Mutating a minibinder against NADH-quinone oxidoreductase subunit E

Target, from a Chloroflexota bacterium (possibly one domain of the protein): MVIDQSSLRKNLIERFPRVRSNLLPALHYIHSEFGNLPDWAMEVTGWHLGIPVSEVFGAATSYSELRIEPLPQTLLRICNGLGCDSIESKKLKETIQIKFSDNPDIEIDMIPCAFLCALAPAVEVNGKWIGRANIEKISAELIAEG

Starting binder, 88 residues: SESDEEIKKLYRMFEKLADEAHEKARKGEISLKEVEEIIELVKKYIRFVRRLKRESKDGELTPEQEKLLRFLRFFWRMLKRIKKELEQ

This is the structural model for those sequences.
Amino acid sequence: MVIDQSSLRKNLIERFPRVRSNLLPALHYIHSEFGNLPDWAMEVTGWHLGIPVSEVFGAATSYSELRIEPLPQTLLRICNGLGCDSIESKKLKETIQIKFSDNPDIEIDMIPCAFLCALAPAVEVNGKWIGRANIEKISAELIAEG
Amino acid sequence: SESDEEIKKLYRMFEKLADEAHEKARKGEISLKEVEEIIELVKKYIRFVRRLKRESKDGELTPEQEKLLRFLRFFWRMLKRIKKELEQ
């Protein structure tokens, strides 16, 4: 059962006294409730236990059973094969890098041939390929995914 | 950049910045200007690590580079939450 942020603070206070040894128990509790460790939940845990947020993050990332990241919100894959290396494709690649490289919620991958060279430029948005892509089509797909 | 030791130094620097920002936000002692400056620094280094991935021969980050990128994303999202609260 997923709980909200205010319920989490109440549950941490009730279940986990403010001692450092409760860090991993609290993180496991949060993970069991949410299926991962939301960033805001790690921040609240740090405030509750008096532990620097970097230490909370370090503990959370030290154990493979504690998953912190949700699935990436957006993955852009850009065909980088020889058949997709036109002037238009190069210009689109540059535009994508400029527009999205600063957004950490967007992961940008250059991948080898996507077998869509006849439809170049080809860009994948979260598993869906867009042929004859331009920034308008990519942006529209990102909104539809949102 | 070039060596895992430089990446570890950056990681420790960003840990200290994140701990400071997190505590100042709790106390109400962080300004919007400070948050925006830190956001731009974090974005710069996210770009840097993404460039390292693009320039690597196998398209993969080293474990230390991946650890840094994961932390920078966490820190960036924390700063965005702080900024949103300050703008209310």

The site spans a helical surface of the target, including D39, W40, M42, E43, W47, V53, S54 and F57, and the nearby loop from S101 to D105. Binder helix 1 lies against target P52 to S54 and W47, helix 2 meets the loop, and helix 3 touches both regions. All structures here are computed, as is every verdict on whether a mutation helps, harms or leaves binding alone; nothing is measured.

Each variant is built on and compared with the reference, the best design so far, which is initially the starting binder. Mutations always refer to the binder.

E15D/R50V is predicted to be deleterious. In helix 1, D15 still rests against target S54, as E15 does. In helix 2, R50 hydrogen bonds to the target backbone at S101, N103 and I106, whereas valine has no side-chain donor and only grazes target Q97. Binder H22 also loses contacts with target E43 and W47. The missing arginine bonds are a plausible cause, but the two mutations are not separated.

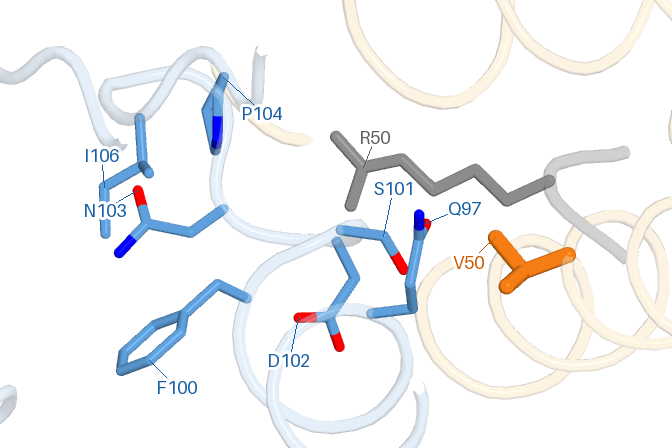
R50V near target Q97 and F100 to P104, with the old side chain in gray, the new one in orange and target residues in blue. These views use one predicted model apiece and draw its polar contacts as dashes; the text counts only contacts that most of the models share.

D19E is predicted to diminish binding. D19, in helix 1, hydrogen bonds to the backbone of target V53 and S54 and to the S54 side chain. Glutamate keeps the side-chain bond and the contact with target P52 and S54, but gives up the backbone bonds, and binder H22 slips away from target W47. Helix 3 gains some contacts, evidently not enough. The extra methylene probably puts the carboxylate out of register with the backbone NH groups.

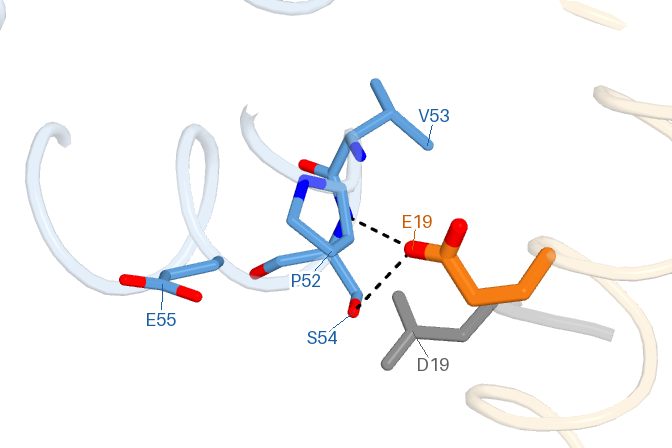
D19E beside target P52, V53, S54 and E55.

D19E/R81A is a much poorer predicted binder. The complex cannot be modelled reliably, so there are no new contacts to read. Along with lengthening residue 19, this variant removes a helix 3 arginine that lies against target D39 and W40 and forms a salt bridge with E43. Since D19E alone costs less, losing R81 appears to add to the damage.

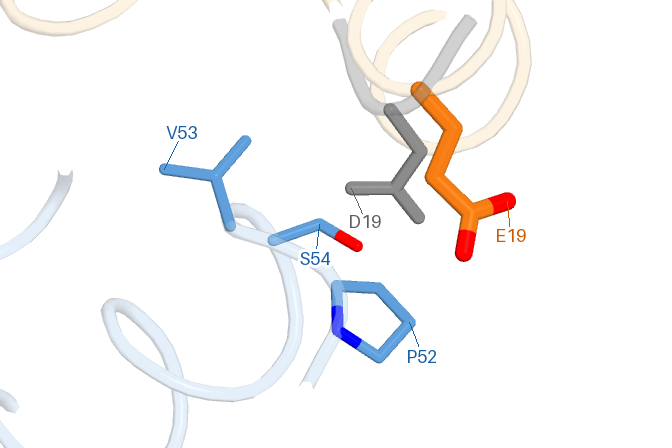
D19E, from the D19E/R81A variant, with target P52, V53 and S54.

R54K is predicted to be neutral. The helix 2 arginine touches and hydrogen bonds to target Q97, while the lysine makes no persistent contact with the target. Small gains and losses occur around the target loop. The Q97 contact seems dispensable, and the reference keeps R54.

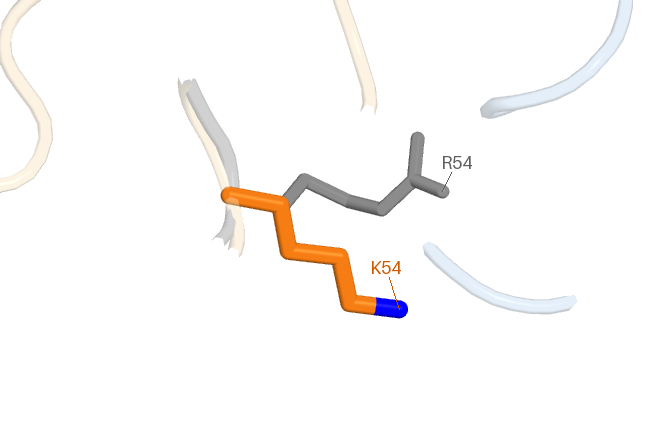
R54K, with the old binder laid onto the new pose and no target residue near enough to be drawn.

E15S/W76V leaves predicted binding essentially unchanged. S15 only brushes target S54, and V76 in helix 3 still contacts target P104, as the tryptophan does. Neither large side chain seems necessary. Binder H22 again loses hydrogen bonds to target E43 and W47, here without a net penalty, so their loss is a doubtful explanation for the earlier declines. Neither mutation is kept.

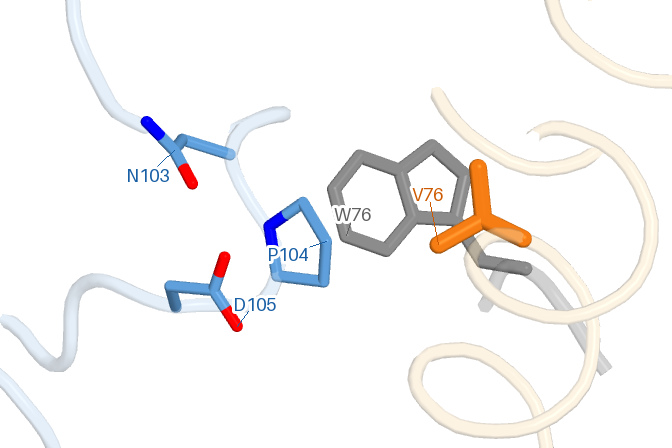
W76V next to target N103, P104 and D105.

H22D is also predicted to be neutral. The helix 1 histidine contacts target E43, W47 and V53, and hydrogen bonds to W47 and the E43 backbone. Aspartate retains only the V53 contact. That so much can go at no apparent cost suggests the histidine contributes less than its contacts imply. The reference is unchanged.

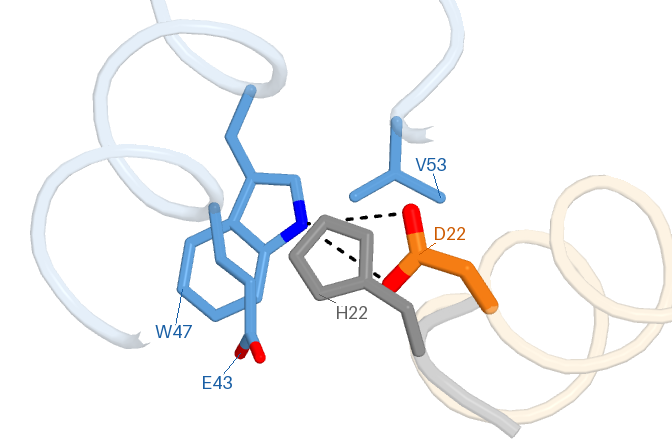
H22D among target E43, W47 and V53.

For D19S/R50L, predicted binding falls sharply. No dependable model of the complex emerges. In the reference, both mutated residues hydrogen bond to the target backbone, D19 at V53 and S54, and R50 along the loop. Serine is shorter than aspartate and uncharged, and leucine has no polar side-chain group. Weakening both attachments at once may explain the result, though the share of each is unknown.

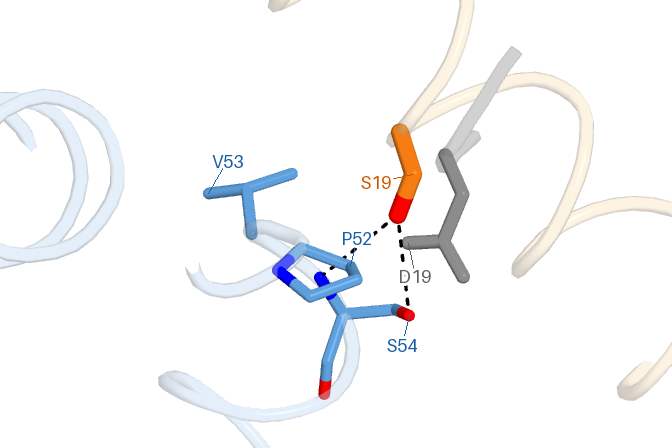
D19S facing target P52, V53 and S54.

R81Y is predicted to be deleterious. Tyrosine stays against target W40 and finds a hydrogen bond to target Q5, but loses the arginine's contact with D39 and its salt bridge to E43. A neutral aromatic ring is apparently an inadequate substitute for positive charge beside these two target acids.

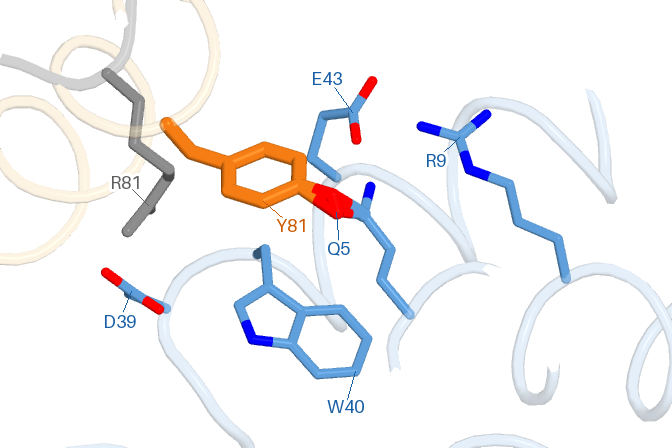
R81Y with target Q5, R9, D39, W40 and E43.

F71S gives a poorer predicted binder. F71, in helix 3, lies against target S54 and F57, while serine scarcely reaches F57. The salt bridges from binder R70 to target E69 and from binder K53 to target D109 also disappear. The likely cost is the nonpolar surface that the ring buries against the target's phenylalanine.

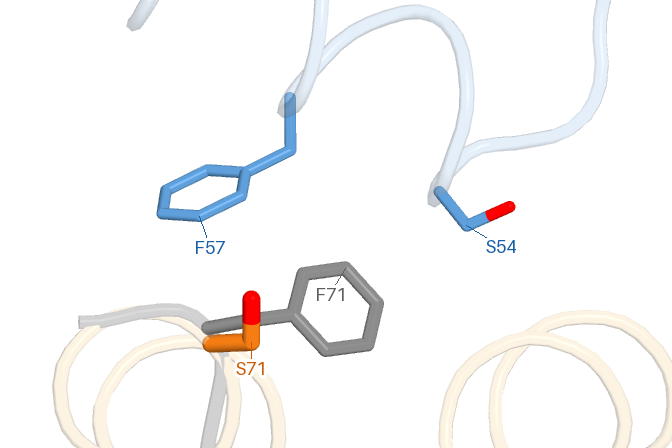
F71S opposite target S54 and F57.

I46A makes no appreciable difference to predicted binding. The helix 2 isoleucine touches target P104, and alanine is too short to maintain that contact. This bit of packing appears to matter little, perhaps because binder R73 and W76 also cover the proline. The reference keeps I46.

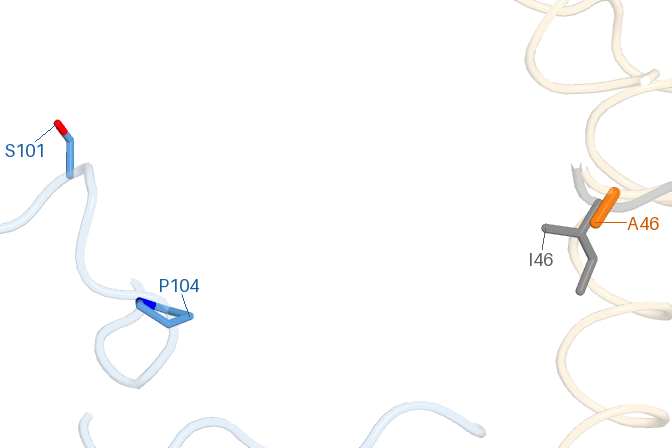
I46A near target S101 and P104.

F71K is predicted to be strongly deleterious. The binder can no longer be placed on the target with confidence, so any explanation rests on the old contacts. Lysine replaces the ring against target S54 and F57 with a flexible, charged chain. Burying that charge would be costly, which could be why it fares worse than serine.

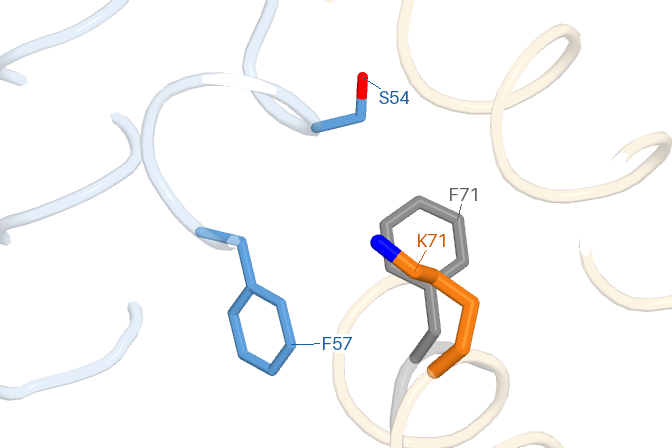
F71K with target S54 and F57.

F71Q/K80N is predicted to diminish binding. Glutamine makes only glancing contact with target F57, and residue 80 of helix 3 has no lasting target contact as either lysine or asparagine. Binder H22 loses contacts too. The mutations are not isolated, but the result agrees with the other polar replacements of F71, none of which reproduces the ring's packing.

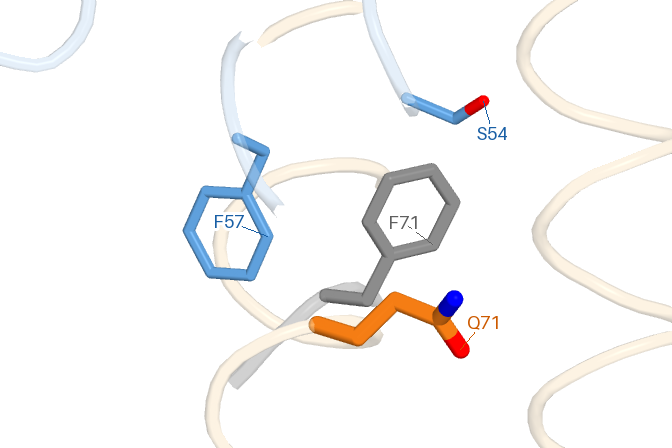
F71Q alongside target S54 and F57.

E15A/I82R is predicted to be beneficial. A15 has little contact with target S54, while R82, replacing a helix 3 isoleucine that does not engage the target, forms a salt bridge with E43. Nearby, binder K80 pairs with target D105, W76 touches D105, and R77 settles against D39. Binder K53 and R70 lose their salt bridges. Added positive charge at the acidic patch is an attractive explanation, but removing the negative charge of E15 may contribute, and neither change is tested alone. Both are carried forward in the new reference.

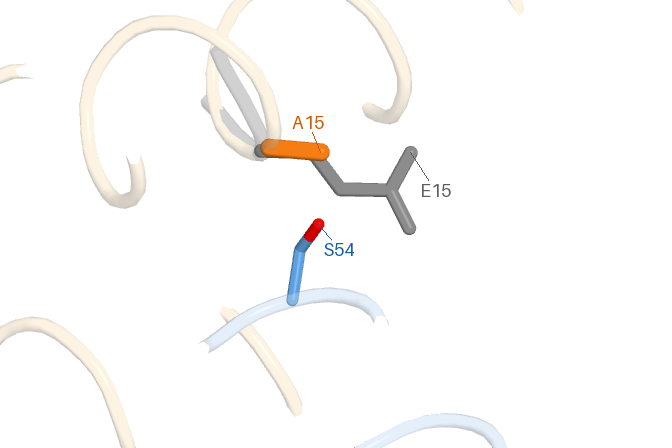
E15A next to target S54.

R81L is predicted to diminish binding severely. In this reference, R81 forms salt bridges with both target D39 and E43 and rests against W40. Leucine keeps none of these contacts, and the neighboring R82 does not make up for the loss. Together with the tyrosine and alanine variants, this points to a need for a long, positively charged side chain at 81.

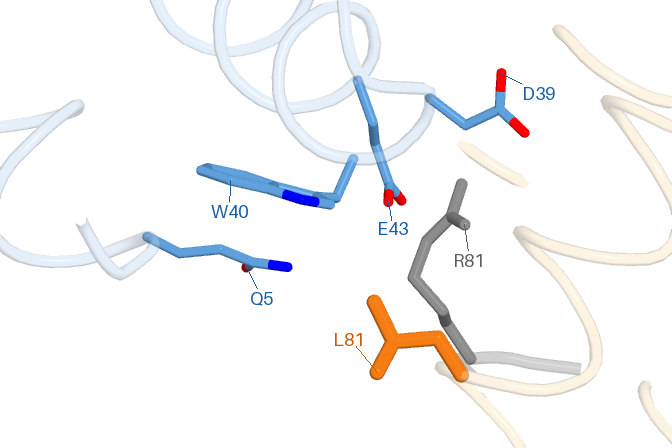
R81L with target Q5, D39, W40 and E43.

Y11H/M78Q is a poorer predicted binder. In helix 1, Y11 only skims target F57, and histidine loses even that. In helix 3, M78 sits against target E43 and V53, whereas Q78 leaves both for D39, with which it makes a hydrogen bond involving the backbone. Binder R77 and R81 lose their packing against D39. A polar amide may suit the surface at V53 less well than methionine does, though Y11H could share the blame.

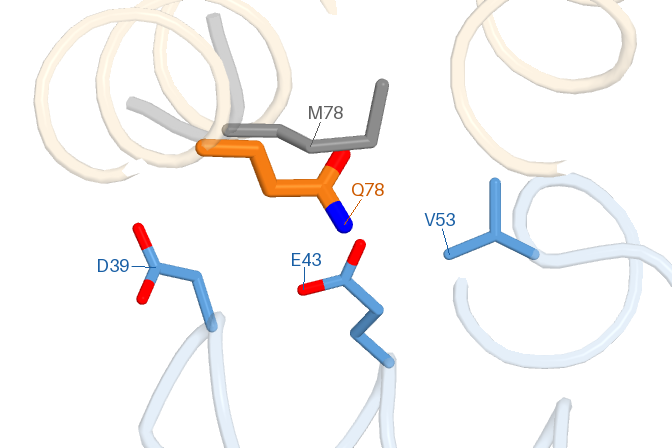
M78Q among target D39, E43 and V53.

I46V is predicted to be neutral. Valine preserves the contact with target P104 and adds one with D102. As with alanine, shortening this side chain has little effect, consistent with a tolerant position. The mutation is not kept.

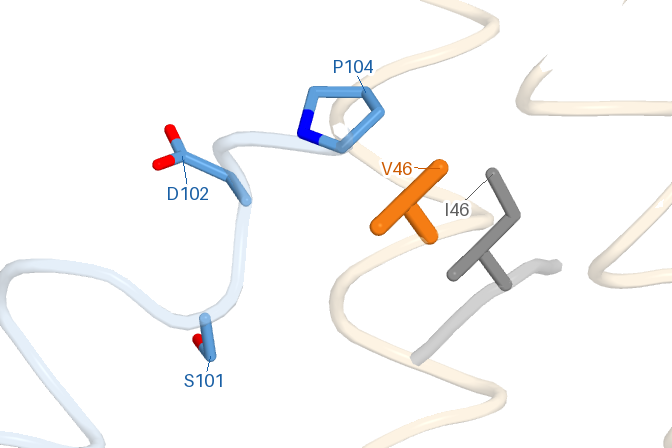
I46V beside target S101, D102 and P104.

With A18L, predicted binding holds about level. The helix 1 alanine hardly reaches target V53, and leucine makes fuller contact. Binder H22 gains a hydrogen bond to target E43, but binder R26 loses its contact with W47. These changes may offset one another, and the reference keeps A18.

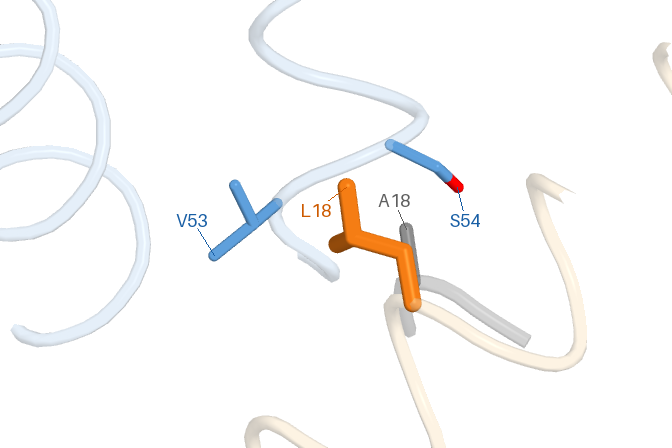
A18L near target V53 and S54.

H22S is predicted to boost binding substantially. Serine gives up the histidine's packing against target E43 and W47, but hydrogen bonds to both residues and still touches V53. In helix 3, R70 regains contact with target I68 and its salt bridge to E69, and R77 reaches target P70, while R81 loses its packing against D39. A small hydroxyl group may let the binder seat more comfortably while keeping the polar contacts. Smaller size alone is unlikely to suffice, since H22D is neutral; aspartate forms neither bond and brings a negative charge near target E43. This variant becomes the reference.

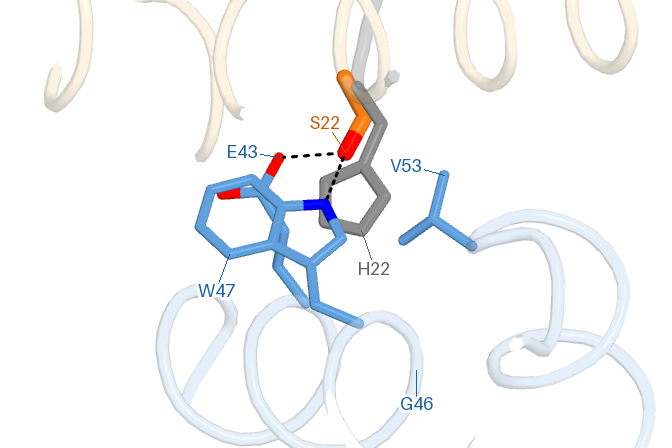
H22S with target E43, G46, W47 and V53.

The best design overall is E15A/H22S/I82R, a far better predicted binder than the starting design, with a confidently modelled interface.

Final binder: SESDEEIKKLYRMFAKLADEASEKARKGEISLKEVEEIIELVKKYIRFVRRLKRESKDGELTPEQEKLLRFLRFFWRMLKRRKKELEQ

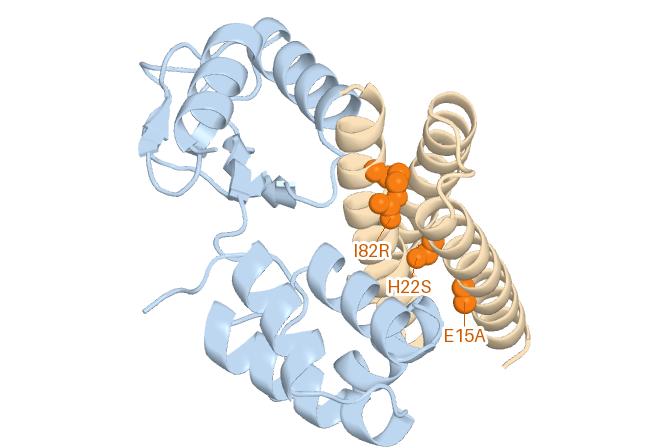
The whole final complex, with the target in pale blue, the binder in pale orange and the side chains that differ from the start as orange spheres.

On helix 1, the predictions favor short polar side chains: aspartate at 19, hydrogen bonding to the backbone of target V53 and S54, and serine at 22, bonding to target E43 and W47. On helix 3, they favor phenylalanine at 71 against target F57, and arginine at 81 between target D39 and E43. A second arginine at 82 reaches E43 and is favored in combination with A15.

Binder M78 against target V53, and R50 on the backbone of the target loop, look worth keeping, although each is changed only together with another residue. F74 lies against target D39, M42, V53 and F57, and R47, R73 and K80 contact the loop, but none of these is varied alone, so their importance is uncertain. Binder positions 18, 46, 54 and 76 tolerate the replacements tried.

The predictions argue against lengthening D19, putting a polar or charged residue at 71, or removing the positive charge at 81. Extra packing, as at 18 and 46, brings no predicted gain by itself.